An antibody Fv against a Zf-HC2 domain-containing protein

A helical lysine stands out in this site on the Zf-HC2 domain-containing protein from Burkholderiaceae: the starting antibody Fv meets it with an aromatic ring, a glutamate and, awkwardly, a lysine of its own. Nothing here is measured; the structures and the effects of mutation all come from computational prediction.

Target sequence: MSGEMLTCREIHRLIVERLDRTLSTEEESYVAQHIATCAGCLVFCEQMAAIRKACEALKEGRVHWDDTK

Starting Fv: VH: QVQLQQSGPRLVRPSQTLSLTCAISGDSSDLIIVILSWIRQSPSRGLEWLGRTPYSFSGDNDYAVSVKSRITVNPDTSRNQFTLQLNSVTPEDTALYYCARSDYDLRTDTFGYFKYWGQGTLVTVSS VL: QSALTQPASVSGSPGQSITISCTGTSSAVSGSGFVNWYQQHPDKAPKVLLYEDSKRASGVSSRFSGSKSGNTASLTISGLQAEDQADYHCSSGGLNGVHVFGGGTKLTVL

The two are predicted to dock like this:
Amino acid sequence: MSGEMLTCREIHRLIVERLDRTLSTEEESYVAQHIATCAGCLVFCEQMAAIRKACEALKEGRVHWDDTK
Amino acid sequence: QVQLQQSGPRLVRPSQTLSLTCAISGDSSDLIIVILSWIRQSPSRGLEWLGRTPYSFSGDNDYAVSVKSRITVNPDTSRNQFTLQLNSVTPEDTALYYCARSDYDLRTDTFGYFKYWGQGTLVTVSS
Amino acid sequence: QSALTQPASVSGSPGQSITISCTGTSSAVSGSGFVNWYQQHPDKAPKVLLYEDSKRASGVSSRFSGSKSGNTASLTISGLQAEDQADYHCSSGGLNGVHVFGGGTKLTVL
Repeated sequence: MSGEMLTCREIHRLIVERLDRTLSTEEESYVAQHIATCAGCLVFCEQMAAIRKACEALKEGRVHWDDTK
Repeated sequence: QVQLQQSGPRLVRPSQTLSLTCAISGDSSDLIIVILSWIRQSPSRGLEWLGRTPYSFSGDNDYAVSVKSRITVNPDTSRNQFTLQLNSVTPEDTALYYCARSDYDLRTDTFGYFKYWGQGTLVTVSS
Repeated sequence: QSALTQPASVSGSPGQSITISCTGTSSAVSGSGFVNWYQQHPDKAPKVLLYEDSKRASGVSSRFSGSKSGNTASLTISGLQAEDQADYHCSSGGLNGVHVFGGGTKLTVL
């Protein structure tokens, strides 16, 4: 279902990319608009945020294990 | 300041639909995603989360397994409110019903707790 | 019916410290990654005390602290005061958007 320029799949990609980079103001606005109207995308965003916070906790106490960064 | 004001009937007959409304005021910025929930409280079950919806659109909402077959939560952004409908009620649905708001703050990824609560509506399901 | 287990009651004297536990399965406590705590005085709606396991909500005294280890989260109240007499609820949000509450703990200040 499309109500805006980006699809759920495109938004999920942005949410994943948020783990590794700062999104632009326009990208953040697309994410905000979409998750305000889609419960599934909201859940996905929450899951990715929880993962990010868990990863930051590991970095604070441990050697980096992710070579892609 | 965010405020939640509840309304709806306090007595419902078994097998009917329980309908409650929560009016929301004091909304905030574009990077705050408003998420609206219904929570009920009874002496036998304590606090029980029933379901939630993002404020702007209701589609595939998240509901508690115990009520999933009977519940609908719908936002009405044009009236700054959201509703609970619980079908086919029994006396076991007698409880103090709260609406609650949690925010997903995209700037800090802070989410997942009920920061704002309505005043509560005691609903009795009885013949 | 709660997936989160709390003691039904705890008590303490003014000035003492008490701890309220919240124990669940790994999916219930670690499902969202976070446990939240609410205080509820009689005839009032719950009020959030702690979120994300240990972060204090705005205006909440530093006497309230939280921790989590394994499948158990803990709320500790130090310097117990008469106004701390209330019900205390833990909650957790699952990774599937579902939230659960513990059964609640009645704190009596003697």

Heavy and light chain residues carry the prefixes H: and L:, and target residues have none. Numbering is sequential along each chain, with no antibody scheme. Each mutant is made from, and compared with, the best design so far.

1. H:L106I + H:D109E + L:F34Y. In CDR-H3, H:L106 touches A32 and makes a backbone hydrogen bond to R18, while H:D109 forms salt bridges with R18 and R52 and contacts A49 and K53. L:F34 rests against K53. The predicted binding outlook is negative. No reliable pose emerges, so the contacts cannot tell us which of these conservative changes is responsible.

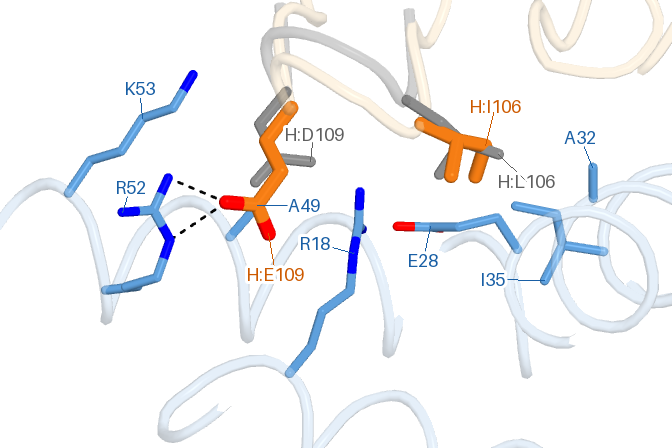
H:D109E and H:L106I near R18, A32, R52 and K53, with old side chains gray, new ones orange and target residues blue. These views use one predicted model apiece and draw its polar contacts as dashes; the text follows the consensus of the predictions, so the two can differ.

2. H:L106N + L:E52S. The leucine lies against A32, and the CDR-L2 glutamate pairs with K53. This mutant is classed as strongly affinity-reducing in the prediction. Its placement is uncertain, but giving up both a nonpolar contact and a salt bridge is a plausible cost.

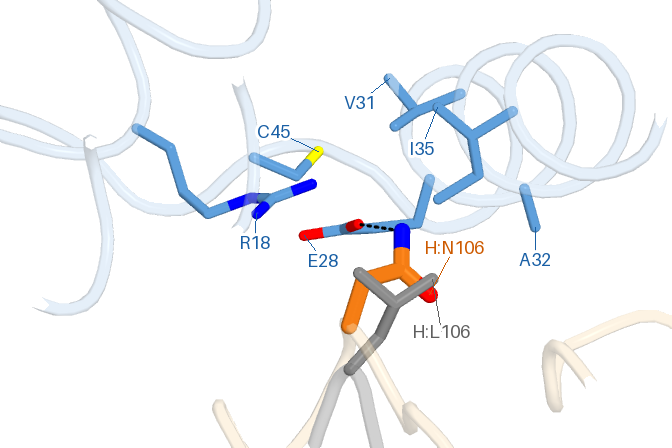
H:L106N with R18, V31, A32 and I35.

3. L:N96S shortens a CDR-L3 asparagine that only grazes V43 and Q47. The Fv carrying it is predicted to underperform the starting design. It has no dependable pose, and such marginal contacts do not explain the loss.

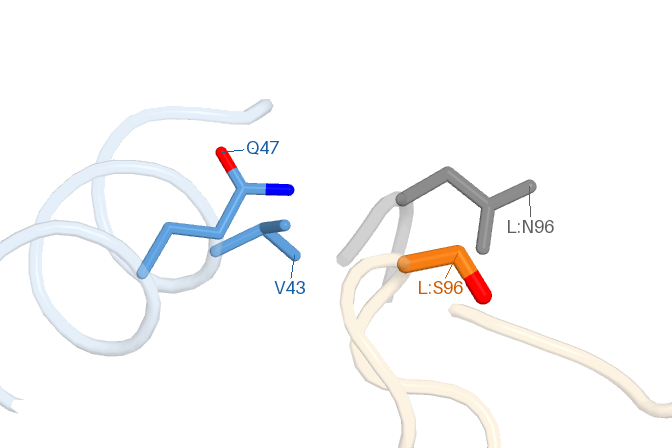
L:N96S beside V43 and Q47.

4. H:I33V trims a methyl group from a CDR-H1 residue seated on A32, I35 and A36. The result is a tighter predicted binder, and the mutation is carried forward. Valine keeps the same partners, and H:F57 gains a main-chain hydrogen bond with the backbone of A36. The smaller side chain may let the neighboring loop settle closer to the helix.

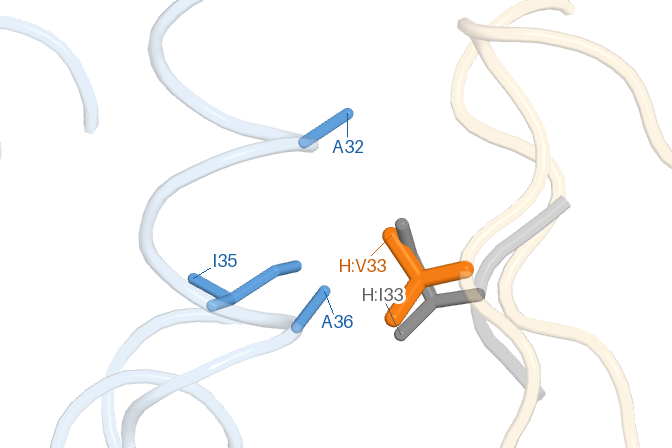
H:I33V against A32, I35 and A36.

5. H:D30K + H:F57M + L:N96H. H:D30 skims S29 and A32, H:F57 makes that backbone bond to A36, and L:N96 sits at the fringe by V43 and Q47. The computed outlook is strongly negative. With no trustworthy pose, the charge reversal, the lost ring and the new histidine cannot be told apart as causes.

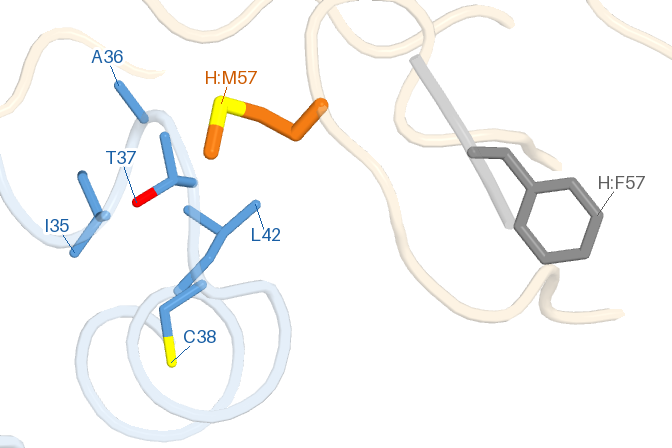
H:F57M near A36, T37 and C38, with the old binder laid onto the new pose.

6. H:D30E + H:F57Y + H:L106K. The aspartate lightly touches S29 and A32, the phenylalanine bonds to A36 through its backbone, and the leucine now covers V31 and A32. The prediction classes this mutant as sharply affinity-reducing. Its geometry is unresolved, though a charged lysine on that nonpolar patch is a reasonable suspect.

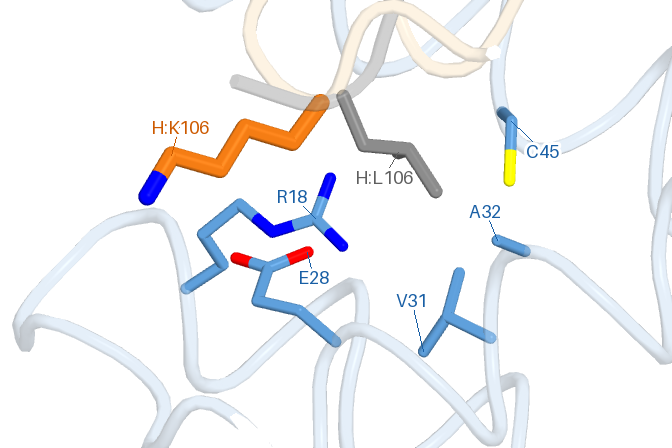
H:L106K with R18, E28, V31 and A32.

7. H:F111K replaces a CDR-H3 ring that lies across E46 and A49. This Fv is expected to bind far less well than the best design so far. No clear pose is found, but the mutation stands alone, so the loss belongs to it. Although lysine could in principle pair with E46, the position seems to need the ring's broad nonpolar surface.

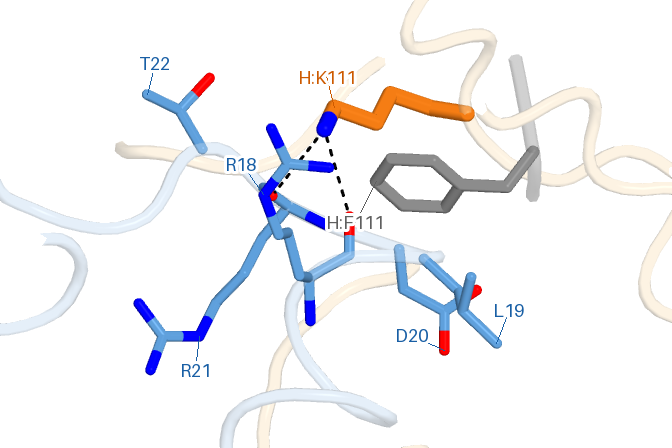
H:F111K with target residues R18 through T22, the old binder overlaid on the new pose.

8. H:D30F + H:R52I + H:D109Q. H:D30 is peripheral, whereas H:R52 leans on L42 and pairs with E46, and H:D109 pairs with the target's R18 and R52. The modelled result is a much looser binder. The complex is poorly defined; removing complementary charges from both CDR-H2 and CDR-H3 probably contributes.

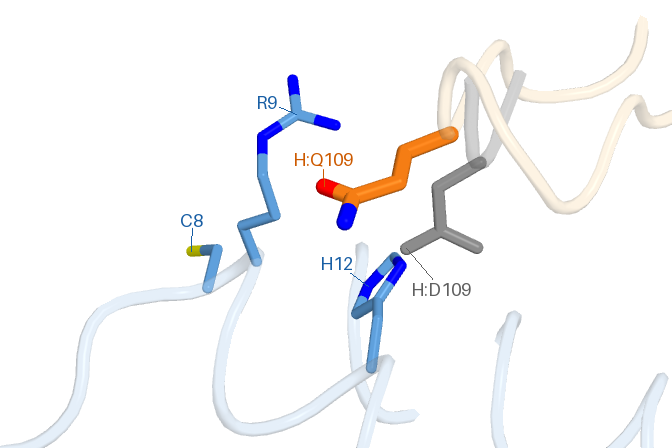
H:D109Q with C8, R9 and H12, the old binder superposed on the new pose.

9. H:P54Y puts a large aromatic in place of a CDR-H2 proline nestled against A36 and A39. The predicted outlook is strongly negative. The tyrosine reaches L42 and hydrogen bonds to E46, but the Fv shifts, and H:V33 leaves A32, I35 and A36 for L42. There is apparently too little room over the alanines, and the new hydrogen bond does not repay the displacement.

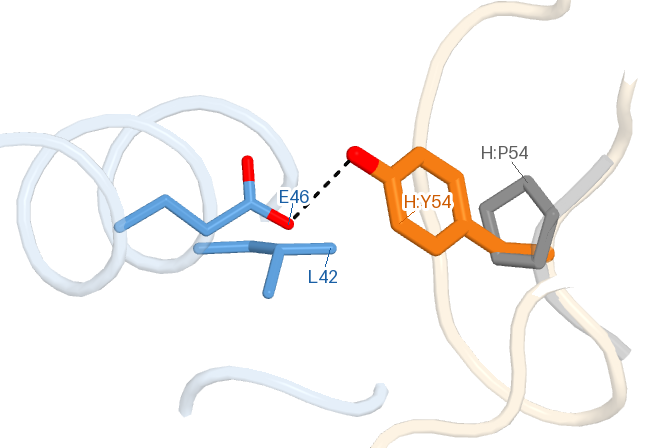
H:P54Y with L42 and E46, the old binder laid onto the new pose.

10. H:D60Y + H:D109E. H:D60 just brushes A39, while H:D109 engages R18, A49, R52 and K53. The computed classification is strongly affinity-reducing. No pose is secure enough to interpret, so either the added bulk at the edge or the longer acid could be at fault.

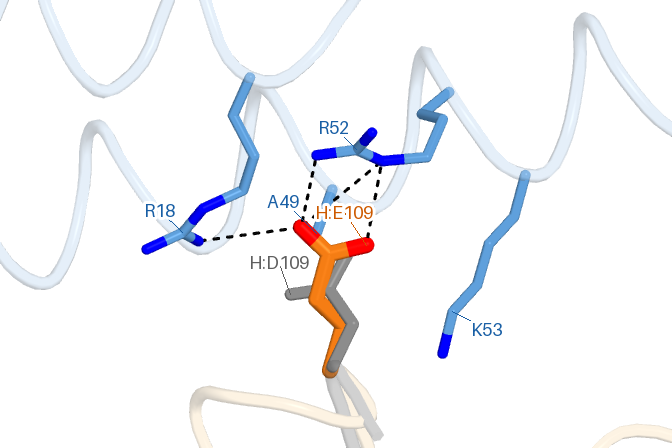
H:D109E among R18, A49, R52 and K53.

11. H:Y104F + L:G93L. The tyrosine lies on C45 and E46 and hydrogen bonds to the C45 backbone; the glycine has no steady contact. This Fv is predicted to outperform the best design so far, and both mutations are kept. Phenylalanine preserves the packing without the hydrogen bond, and L:L93 now reaches E46. The hydroxyl looks dispensable and the leucine may fill a gap, but neither change is tested alone.

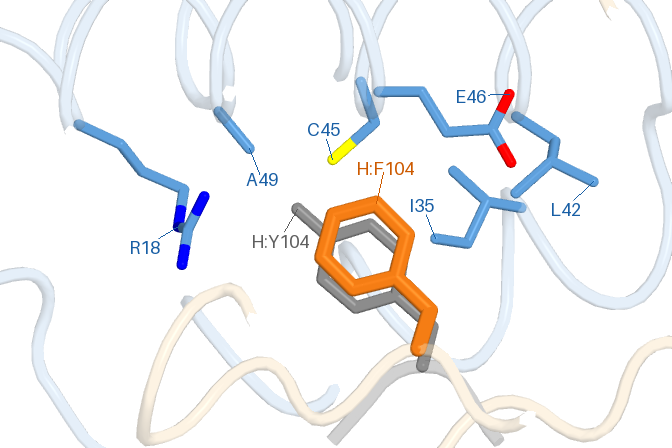
H:Y104F with L42, C45, E46 and A49.

12. H:F57Y + H:D109E. H:F57 now spans T37, C38 and A39 as well as bonding to the A36 backbone, and H:D109 still bridges R18 and R52. Together they give a far looser predicted binder. Glutamate retains the salt bridges, while tyrosine loses the backbone bond and the C38 contact. That loss may matter, or the longer acid may pair only under strain, which would fit the earlier mutants containing it.

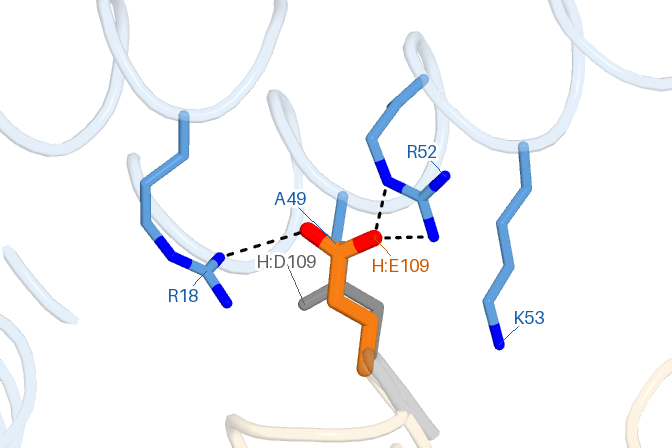
H:D109E facing R18, A49, R52 and K53.

13. H:T108E + L:L95V. The threonine scarcely reaches K53, and the leucine holds Q47 through packing and a backbone hydrogen bond. The modelled outlook is strongly negative. The glutamate finds no steady partner, and valine only skims V43 and Q47. The Fv also moves, separating H:L31 from E28, H:V33 from I35 and H:I35 from L42. Perhaps the hold on Q47 helps set the overall orientation.

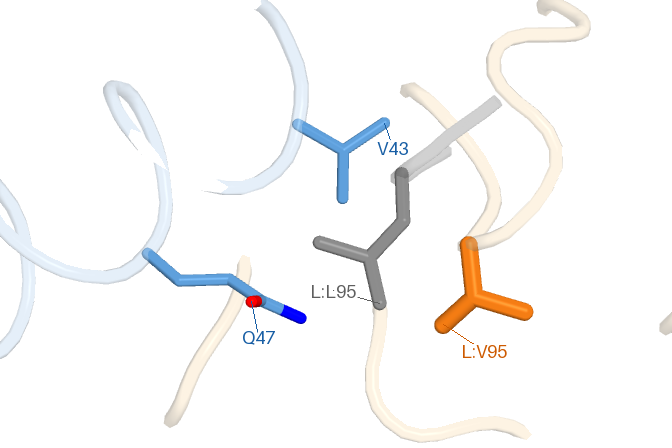
L:L95V near V43 and Q47, with the old binder overlaid on the new pose.

14. H:S56K + H:F57G + L:G94L. Both heavy chain residues make main-chain hydrogen bonds with A36, and the ring also covers T37, C38 and A39; L:G94 has no consistent contact. The prediction classes this mutant as affinity-enhancing, and it becomes the best design so far. H:K56 keeps its backbone bond and adds packing on T37, H:G57 hardly touches the target, and L:L94 finds no steady partner. These contacts do not readily explain the gain, which might instead reflect loop conformation.

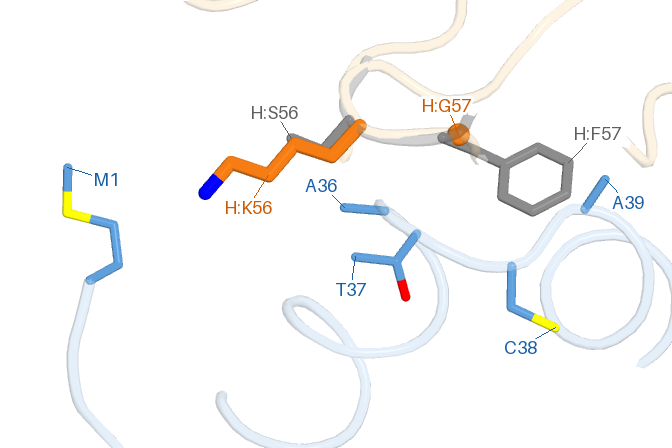
H:F57G and H:S56K beside A36, T37, C38 and A39.

15. H:F104L exchanges the ring on C45 and E46 for a branched aliphatic side chain. The Fv is predicted to fall short of the best design so far. Leucine makes only glancing contact with L42 and C45; nearby, H:D109 loses A49 and H:F111 loses A50, although H:K56 gains A36 and L:L95 gains A50. Tyrosine and phenylalanine both pack here, suggesting that the reach and flat face of a ring matter beyond hydrophobicity.

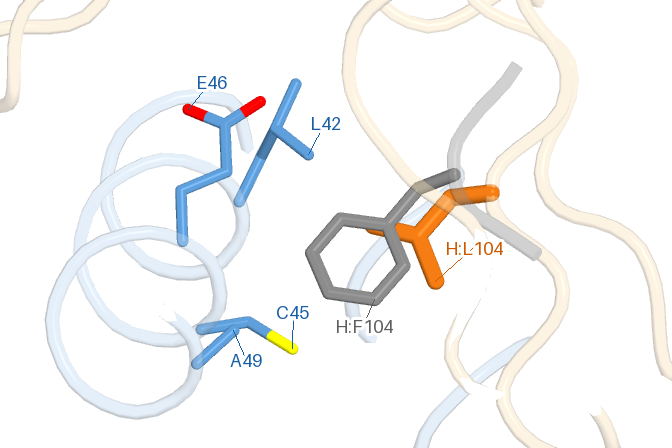
H:F104L with L42, C45, E46 and A49.

16. H:I35V + H:P54D + H:D109L. The isoleucine touches L42, the proline sits on A36 and A39, and the aspartate pairs with R18 and R52. The resulting binder is computed to be much looser. There is no convincing pose, but an acid facing alanines and a leucine facing arginines would both be poor chemical matches.

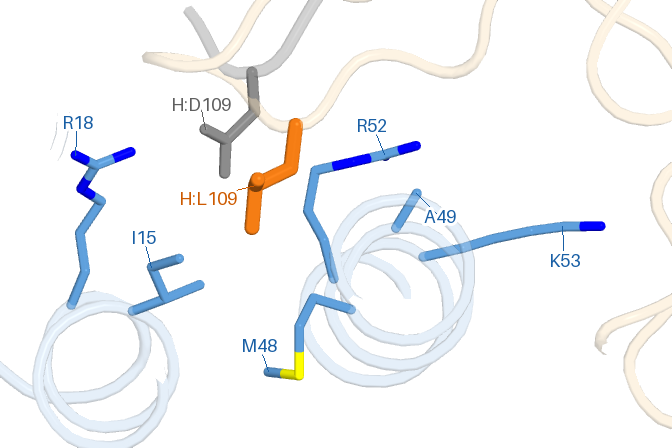
H:D109L with R18, A49, R52 and K53.

The best design overall is mutant 14, which carries H:I33V + H:S56K + H:F57G + H:Y104F + L:G93L + L:G94L. It has a confidently modelled interface and is predicted to bind far better than the start.

Final Fv: VH: QVQLQQSGPRLVRPSQTLSLTCAISGDSSDLIVVILSWIRQSPSRGLEWLGRTPYKGSGDNDYAVSVKSRITVNPDTSRNQFTLQLNSVTPEDTALYYCARSDFDLRTDTFGYFKYWGQGTLVTVSS VL: QSALTQPASVSGSPGQSITISCTGTSSAVSGSGFVNWYQQHPDKAPKVLLYEDSKRASGVSSRFSGSKSGNTASLTISGLQAEDQADYHCSSLLLNGVHVFGGGTKLTVL

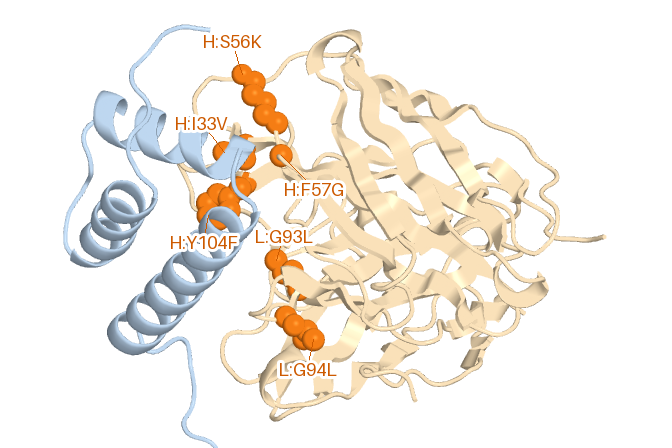
The whole final complex, with the target pale blue, the binder pale orange and the side chains that differ from the start as orange spheres.

Against this target, the predictions favor compact nonpolar residues over A32, I35, A36 and A39: valine at H:33 and proline at H:54. Across C45, E46 and A49 they favor aromatic rings at H:104 and H:111. Single mutations support each of these preferences.

The remaining preferences rest on combined mutations and are less certain. The favored designs match the target's charges, with H:D109 against R18 and R52, H:R52 against E46 and L:E52 against K53. They keep leucines at H:106, over V31 and A32, and at L:95, on Q47, and the best also has L:L93 on E46 and H:K56 on T37 beside a glycine at H:57. The predictions argue against a bulky ring at H:54, lysine on the nonpolar contacts, and replacing H:D109, even with glutamate. They also favor keeping asparagine at L:96, however little it touches the target.